The binder covered a patch of MobA, an archaeal molybdopterin-guanine dinucleotide biosynthesis protein, where strands rich in nonpolar side chains met short helical stretches and loops bearing charged residues. It was a 79-residue minibinder that lay across this surface mainly with its second and third helices. The structures and binding outcomes described here all came from a structure prediction model, and none was measured.

Target sequence: MQFSVIILAGGRASRFGSDKLLYEYRGKSMLEMVAEAAVKSGADETIMTVKELKEGYDRIAKRLGIKVVRDSLKEFTPLAGLCGGAEAAKSPNVIVISGDSPLVSPDFFRTMNSYLEKIYADAAVPLWPDGRVEVIHAGYRKEPLLDACGKMIKAGDYEVKRVLLYIKSVYLVPVEQVDKNSLIDVDSHDDLKNLDP

Starting binder sequence: MDKKKRLKIIKKLIKIMKELAKENPNFEFIAALVFAQFEIFEEEFEEDPSEEVFKRLENTTFYNLAFLEYIKERVEKKQ

A model of the two together, with the target as the first chain:
């Protein structure tokens, strides 16, 4: 079972007046919580994609042995981190998570990887009952994802959800079959405080 | 599974997605996804019919069908 984890940390910090991914609550930031869960999953490697380099990202990466990759695309889109992370990944499977999903469990990564192997799919993507897909909380086979990325960039198509239209075999995973807490994005400091038991 | 049976399953998936899209437009993207997968698989089978391509189509189509039928039943019971 060989997979790399890609943590998307290229979000817009200016919307909150500070970098929410690095804000510490009880000595840990959201990004640090996600990174620890990724490492605990038993992934072969963990990659953090960022829009710009910051001391806070480097400190987390150094402590946890995480590779940092800077977005090279001009467009501000999660596709940049998804594709850049996949290019840097060494494993045949990549499992993607947002840096603002601090409730992610190590089991989430293993579960998504197992769907890629068991179902023989190129992507395993959570689907909510209302039709929403979670393309940045999902599993991908690396080579099909890179092929999709190349085609999208060449076409000027930067909508990350549309990556699924360029992938041959997409398995839609019922959210009841994944850890739903792993799919929760946290948007504010108050939301972090409410996560405590 | 032969091409005729696969086409029947894909058409059923698209029909279910169109019905769900009447209730929630998010399913318009899901319908587009199913259609795109069908077109990609048809092109591959025309060029190189193989057990690997068939297995990927079978796995994703059958599992997606079962899940989407389950969602459709839940939506209908709410009405």
């Amino acid at each position: 079972m060989q997979f790399s984890v890609i943590i998307l940390a290229g979000g817009r910090a200016s919307r909150f007046g500070s970098d929410k991914l690095l804000y510490e609550y009880r000595g840990k930031s959201m990004l640090e919580m996600v990174a620890e869960a990724a490492v605990k999953s038993g992934a072969d490697e963990t990659i953090m994609t960022v829009k710009e380099l910051k001391e806070g990202y480097d400190r987390i990466a150094k402590r946890l042995g995480i590779k940092v990759v800077r977005d090279s695309l001009k467009e501000f889109t999660p596709l940049a981190g998804l594709c850049g992370g996949a290019e840097a990944a060494k494993s045949p499977n990549v499992i993607v998570i947002s840096g603002d999903s601090p409730l992610v469990s190590p089991d989430f990564f293993r579960t998504m990887n197992s769907y890629l192997e068991k179902i023989y799919a190129d992507a395993a993507v959570p689907l909510w009952p209302d039709g929403r897909v979670e393309v940045i909380h999902a599993g991908y086979r690396k080579e099909p994802l890179l092929d999709a990325c190349g085609k999208m960039i060449k076409a000027g198509d930067y909508e990350v959800k549309r990556v699924l239209l360029y992938i041959k075999s997409v398995y839609l995973v019922p959210v009841e079959q994944v850890d739903k807490n792993s799919l929760i994005d946290v948007d504010s400091h108050d939301d972090l405080k409410n996560l405590d038991p | 599974m032969d091409k005729k049976k696969r086409l029947k399953i894909i058409k059923k998936l698209i029909k279910i997605m169109k019905e769900l899209a009447k209730e929630n437009p998010n399913f318009e993207f899901i319908a587009a996804l199913v259609f795109a997968q069908f077109e990609i698989f048809e092109e591959e089978f025309e060029e190189d019919p193989s057990e690997e391509v068939f297995k990927r189509l079978e796995n994703t189509t059958f599992y997606n069908l079962a899940f989407l039928e389950y969602i459709k039943e839940r939506v209908e019971k709410k009405q």

In the starting model, helix 2 of the binder ran from the target's Asp130 and Gly131, past Leu164, Leu165 and Val170, to Lys168. Helix 3 reached from the target's Tyr120 and Asp122, over Tyr171 and Leu172, to Pro174 and Glu176. All mutations were in the binder. Each mutant was built on the best design so far, called the baseline, and compared with it.

F67K, in helix 3, left predicted affinity about level. The binder's Phe67 had rested against the target's Leu127 and Pro174. Lysine kept only Pro174, but the binder's Ile71 moved into contact with Leu127, which may have made up for the missing ring. The starting design remained the baseline.

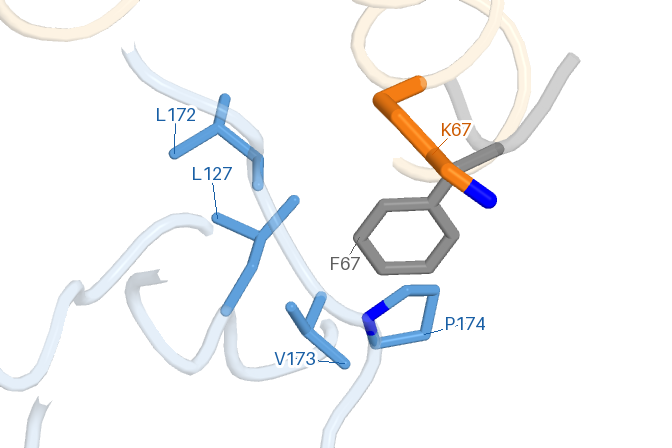
F67K near the target's Leu127, Leu172, Val173 and Pro174, with the old side chain in gray, the new one in orange and target residues in blue. These views use one predicted model apiece and draw its polar contacts as dashes; the description keeps to bonds found in a majority of the models.

F29M, in helix 2, made a far poorer predicted binder. Phe29 had lain against Lys161, Leu164 and Leu165 in a helical stretch of the target, and with methionine the model could no longer place the binder reliably. Both side chains are nonpolar, so the site probably depended on the size and flat shape of phenylalanine as well. Phe29 was retained.

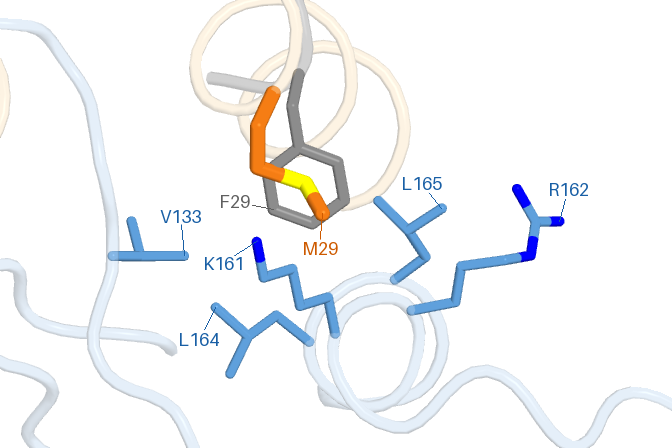
F29M beside the target's Val133, Lys161, Leu164 and Leu165.

With E44L, further along helix 2, predicted affinity fell. Glu44 had formed a salt bridge with the target's Lys168, whereas leucine found no lasting partner. The binder's Leu33 gained contact with the target's Leu172, but the distant salt bridge from the binder's Arg74 to the target's Glu176 was lost. Removing the negative charge beside a lysine was the likeliest cause of the decline, and the mutation was dropped.

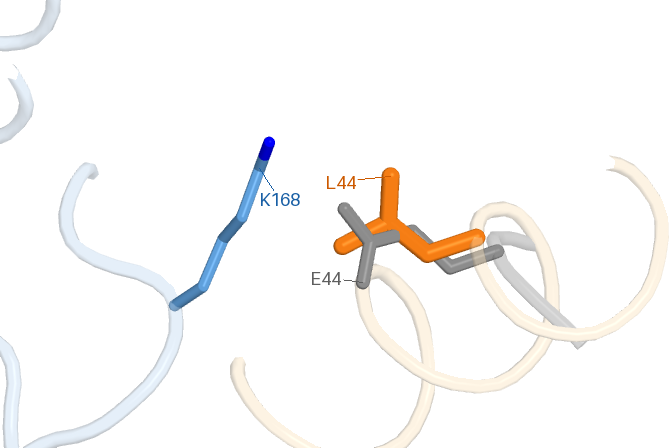
E44L next to the target's Lys168.

I40M+R56K+Y63F came out ahead in the prediction. In helix 2, Ile40 had touched only the target's Lys168, and the longer methionine also reached Tyr166 and Ile167. In helix 3, Lys56 preserved arginine's contact with the target's Tyr120 and its salt bridge to Asp122, added Ser169, and no longer put a positive charge close to Arg141. Phe63 met the target's Ile119 and Tyr171 just as tyrosine had, suggesting that the hydroxyl was dispensable. Broader nonpolar contact and less repulsion could both have helped, but no mutation was tested alone. All three entered the baseline.

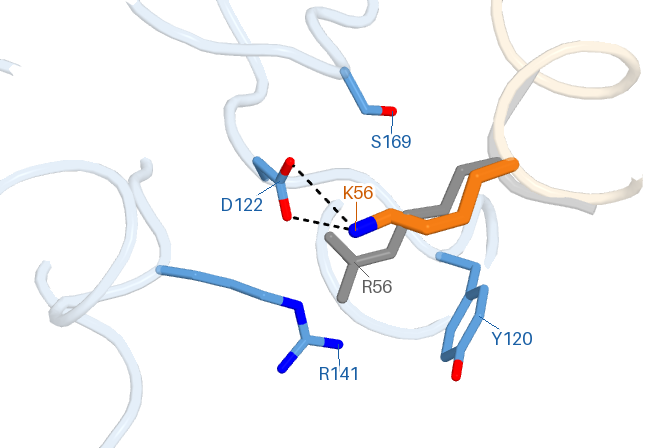
R56K among the target's Tyr120, Asp122, Arg141 and Ser169.

Predicted affinity rose with N26S, at the start of helix 2. Asn26 had hydrogen-bonded to the backbone of the target's Asp130 and touched Gly131. Serine gave up that bond and lay against Gly131 and Arg132, and the binder's Asn24 also lost its hydrogen bond to Asp130. Elsewhere, the binder's Ile30 and Phe67 reached the target's Leu172, and its Tyr70 reached Pro174. The smaller side chain may have let the helices settle onto the nonpolar strands, outweighing the lost bonds. This mutant became the baseline.

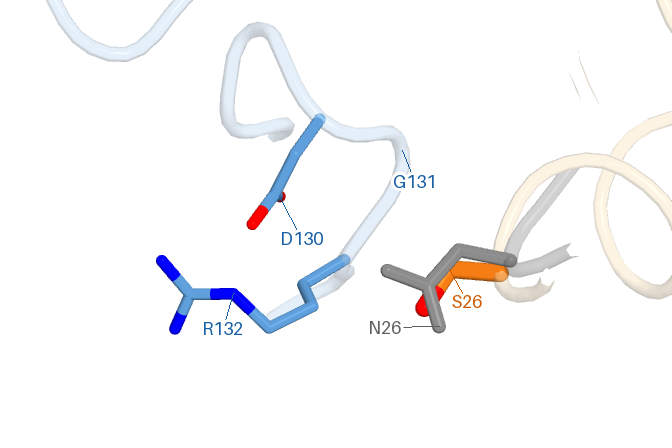
N26S against the target's Asp130, Gly131 and Arg132.

S26F+F27R+A32H, all in helix 2, fell far behind in the prediction. The model gave no dependable complex, so only the earlier contacts could be read. Ser26 and Phe27 had sat against the target loop around Gly131, and Ala32 had just grazed the target's Leu165. A bulky ring at 26 might have crowded the loop, and arginine at 27 would have traded a nonpolar face for a positive charge near the target's Arg132. Histidine's share could not be separated from theirs, and none was kept.

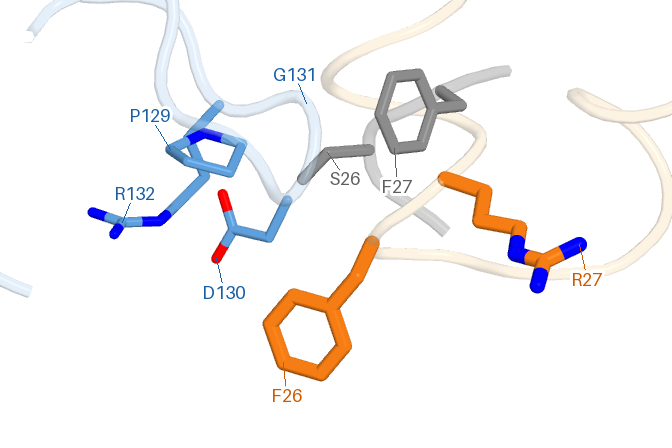
S26F+F27R laid onto the earlier design's pose, beside the target's Pro129, Asp130, Gly131 and Arg132.

For L33R, in the middle of helix 2, predicted affinity dropped steeply. Leu33 had nestled among the target's Leu164, Leu165, Val170 and Leu172, and the mutant had no well-defined position on the target. Burying a charge among aliphatic side chains, with no acidic partner, is generally costly and probably was here. The baseline kept its leucine.

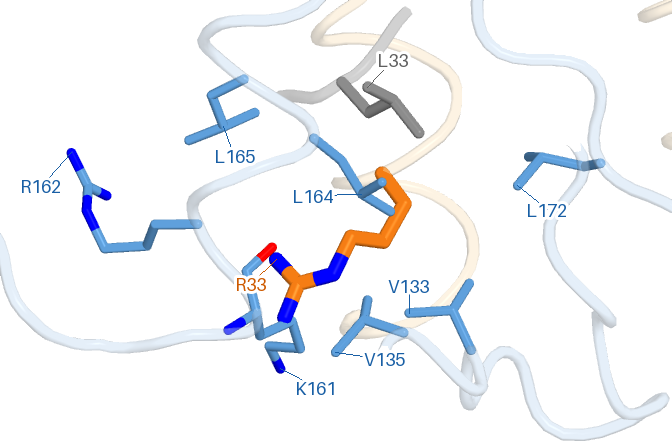
L33R laid onto the earlier design's pose, among target residues including Val133, Leu164, Leu165 and Leu172.

F41M, in helix 2, was a better predicted binder. Phe41 had touched the target's Lys168 and Ser169, while methionine touched only Lys168. Salt bridges from the binder's Lys56 and Arg74 to the target's Asp122 and Glu176 reappeared, and Arg74 gave up a hydrogen bond to the backbone of the target's Pro129. The local contacts did not explain the gain, though a flexible side chain may have allowed a small shift that suited those charge pairs. F41M was carried forward.

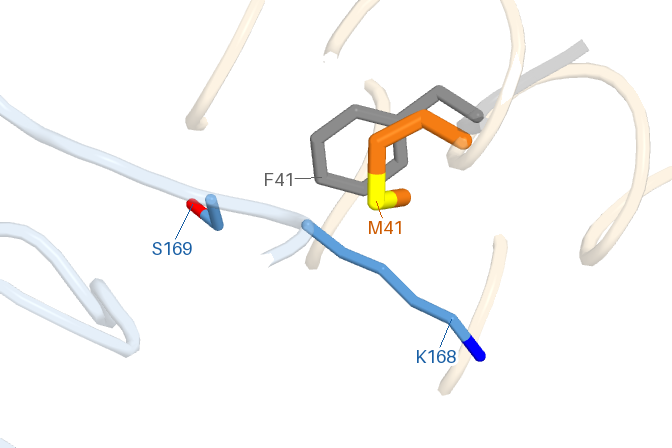
F41M beside the target's Lys168 and Ser169.

L33R, now on the baseline containing Met41, came out behind in the prediction. This time the complex could be modelled. Arginine stayed against the target's Leu164, Leu165 and Val170 but lost Leu172, and the binder's Gln37 slipped away from the target's Lys168. The penalty was smaller than before, yet it again suggested that a charged tip suited this nonpolar site poorly. The baseline stood.

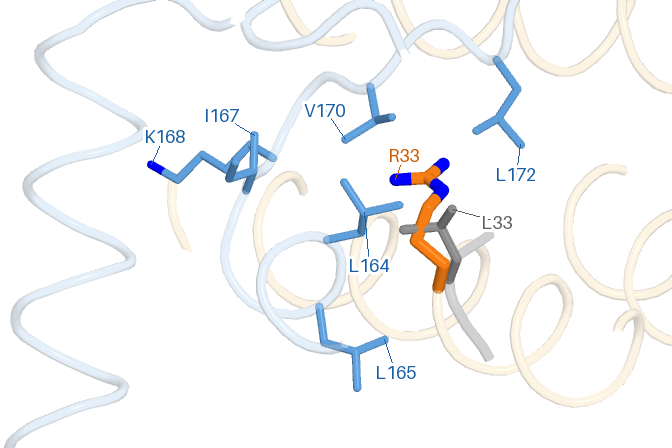
L33R with the target's Leu164, Leu165, Val170 and Leu172.

L33R+N59D+R74Y was a much poorer predicted binder, and the model could not settle on a binding arrangement. In helix 3 of the baseline, Asn59 had touched the target's Tyr120, and Arg74 had lain against Pro129 while pairing with Glu176. Tyrosine could not form that salt bridge, and aspartate added negative charge near the target's Asp122. Since L33R was already unfavorable alone, the cost of the other two was unclear. The mutant was discarded.

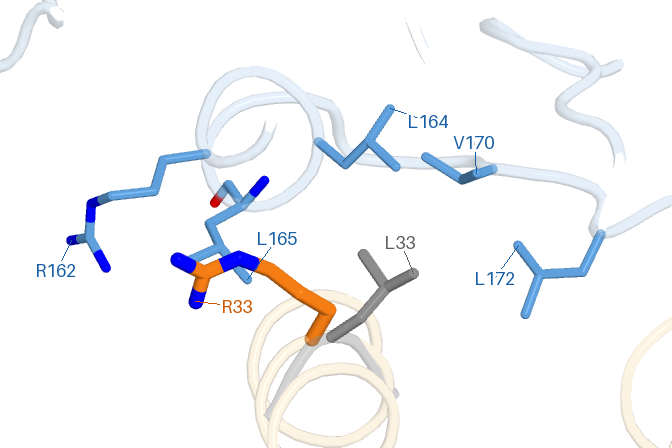
L33R laid onto the earlier design's pose, near the target's Arg162, Leu164, Leu165, Val170 and Leu172.

K78N, at the end of helix 3, made no real difference to predicted affinity. Neither lysine nor asparagine had any persistent contact with the target, as would be expected for a position outside the interface. Lys78 stayed in the baseline.

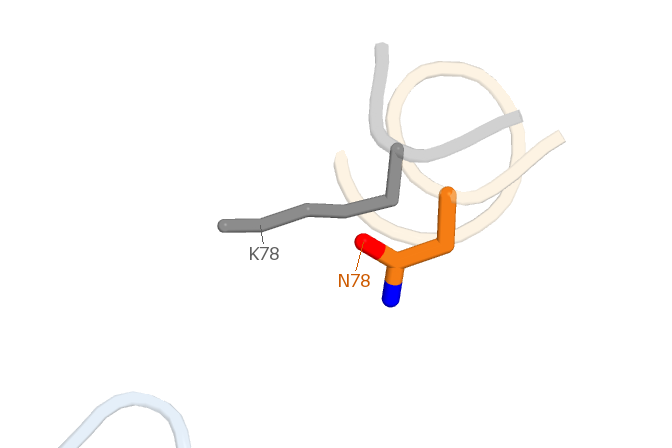
K78N, with no target residue near enough to be drawn.

A32E, in helix 2, finished about even with the baseline in the prediction. Where alanine had only brushed the target's Leu165, glutamate leaned on it and formed a salt bridge with Arg162. A charge pair at the edge of an interface competes with water and restrains flexible side chains, which may explain why the new contact brought no clear benefit. It was not adopted.

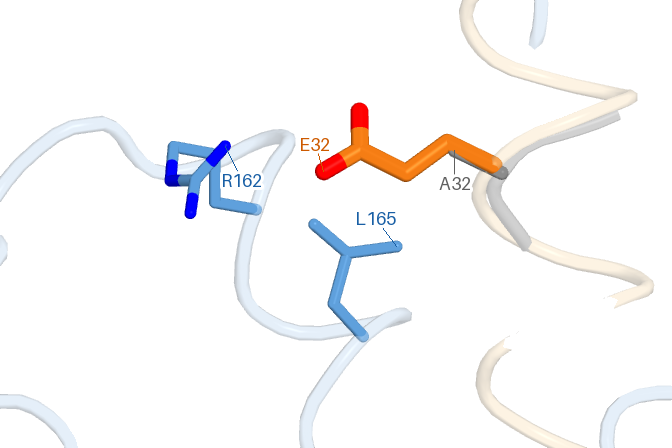
A32E beside the target's Arg162 and Leu165.

With F67M, predicted affinity was essentially unchanged. Methionine covered the target's Leu127 and Leu172 as phenylalanine had. Elsewhere, the binder's Lys56 gained contact with the target's Ser169, and its Gln37 lost contact with Lys168. Together with F67K, this suggested that position 67 did not need an aromatic ring, though the baseline retained one.

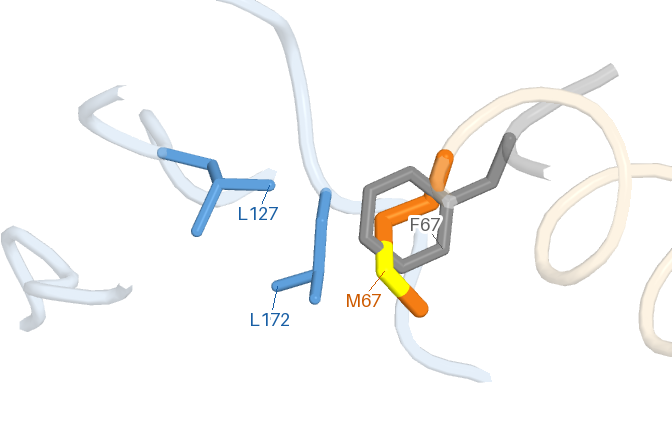
F67M against the target's Leu127 and Leu172.

L33R+R74Y+V75L lowered predicted affinity sharply. Arg33 again kept the target's Leu164, Leu165 and Val170 but missed Leu172. In helix 3, Tyr74 still touched the target's Pro129 but lacked the salt bridge to Glu176, and position 75 stayed clear of the target as either valine or leucine. The backbone hydrogen bond made by the binder's Gln37 moved from the target's Val170 to Lys168. The fall exceeded that for L33R alone on this baseline, so the lost salt bridge may have contributed, although R74Y was never isolated. None of these mutations was kept.

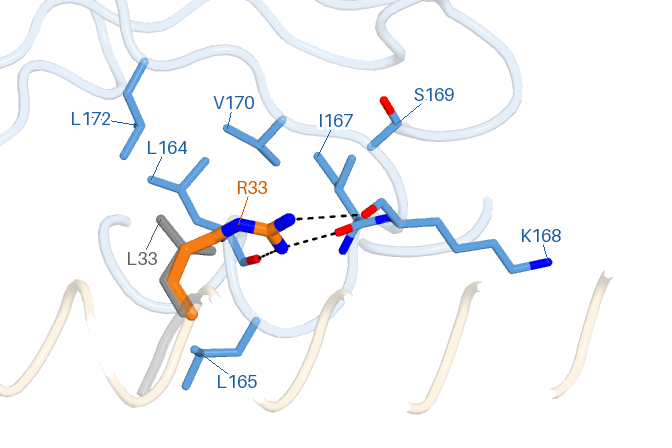
L33R among target residues including Leu164, Leu165, Lys168, Val170 and Leu172.

N24Q+F27Y+L33R came out far behind in the prediction, with no trustworthy model of the complex. Asn24, in the loop before helix 2, had touched the target's Asp130, and Phe27 had covered Pro129, Asp130 and Gly131. Both replacements were chemically mild, but they came with the arginine that had already proved unfavorable, so their own effects remained unknown. The baseline was unchanged.

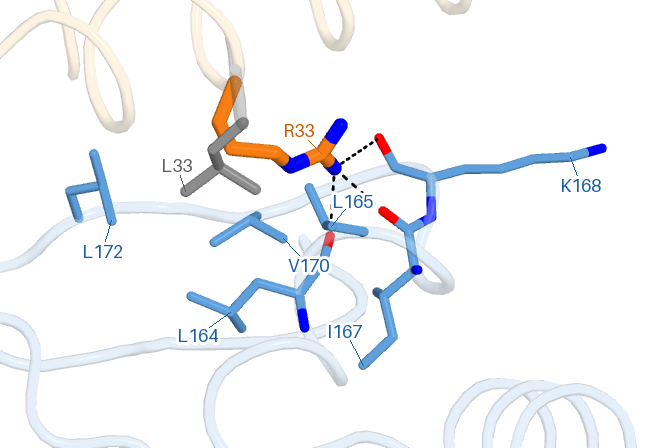
L33R near the target's Leu164, Leu165, Ile167, Val170 and Leu172.

Predicted affinity held steady with E44D. Aspartate, although shorter than glutamate, still lay against the target's Lys168 and kept the salt bridge. Set beside E44L, this implied that negative charge mattered more than exact length at this position. Glu44 remained in the baseline.

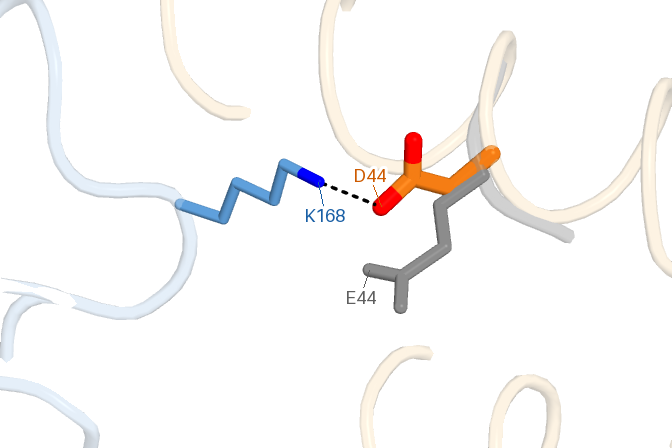
E44D beside the target's Lys168.

F29W+M41F+Y70I was a far poorer predicted binder, and its placement on the target was uncertain. Phe29 had fitted against the target's Val133, Lys161, Leu164 and Leu165, where tryptophan may have been too large. M41F reversed an earlier gain beside the target's Lys168. In helix 3, Tyr70 had rested on the target's Pro174 and hydrogen-bonded to Glu176, a bond isoleucine could not make. Any of the three could have contributed, and the mutant was set aside.

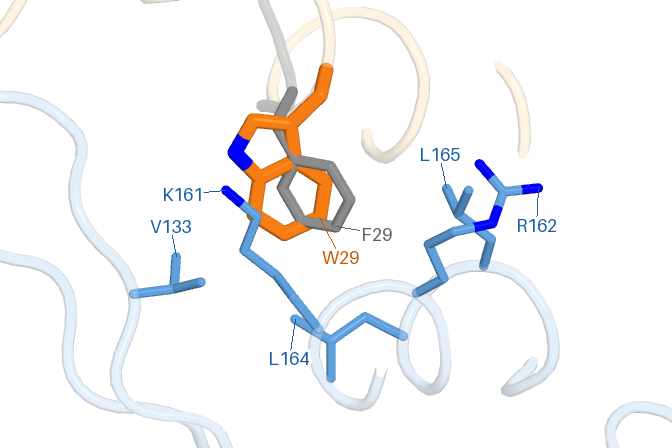
F29W beside the target's Val133, Lys161, Arg162, Leu164 and Leu165.

The best design overall carried N26S+I40M+F41M+R56K+Y63F. It was a far better predicted binder than the starting design, and its interface was modelled with confidence.

Final binder sequence: MDKKKRLKIIKKLIKIMKELAKENPSFEFIAALVFAQFEMMEEEFEEDPSEEVFKKLENTTFFNLAFLEYIKERVEKKQ

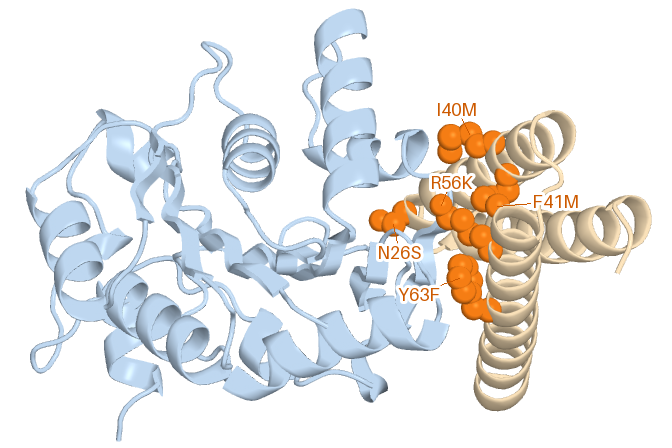
The whole final complex, with the target in pale blue, the binder in pale orange and side chains that differ from the start as orange spheres.

On this target, the predictions favored a nonpolar center, with the binder's Phe29 and Leu33 against the target's Leu164 and Leu165, and Leu33 extending to Val170 and Leu172. Beside it, they preferred a small serine at binder position 26 against the target's Gly131 loop, and methionine over phenylalanine at 41. Met40, Lys56 and Phe63 were favored as a group, reaching the target's Tyr166 to Lys168, Asp122, and Ile119 and Tyr171, respectively.

Around that center, the predictions favored an acidic residue at binder position 44, either glutamate or aspartate, facing the target's Lys168. The binder's Phe27 on the Gly131 loop, Gln37 at the backbone of Val170, and Tyr70 and Arg74 at Glu176 also carried contacts, though none was tested alone. Binder positions 32, 67 and 78 tolerated the single mutations tried without a predicted gain. The clearest things to avoid, according to the predictions, were arginine at 33, methionine in place of the ring at 29, and loss of the negative charge at 44.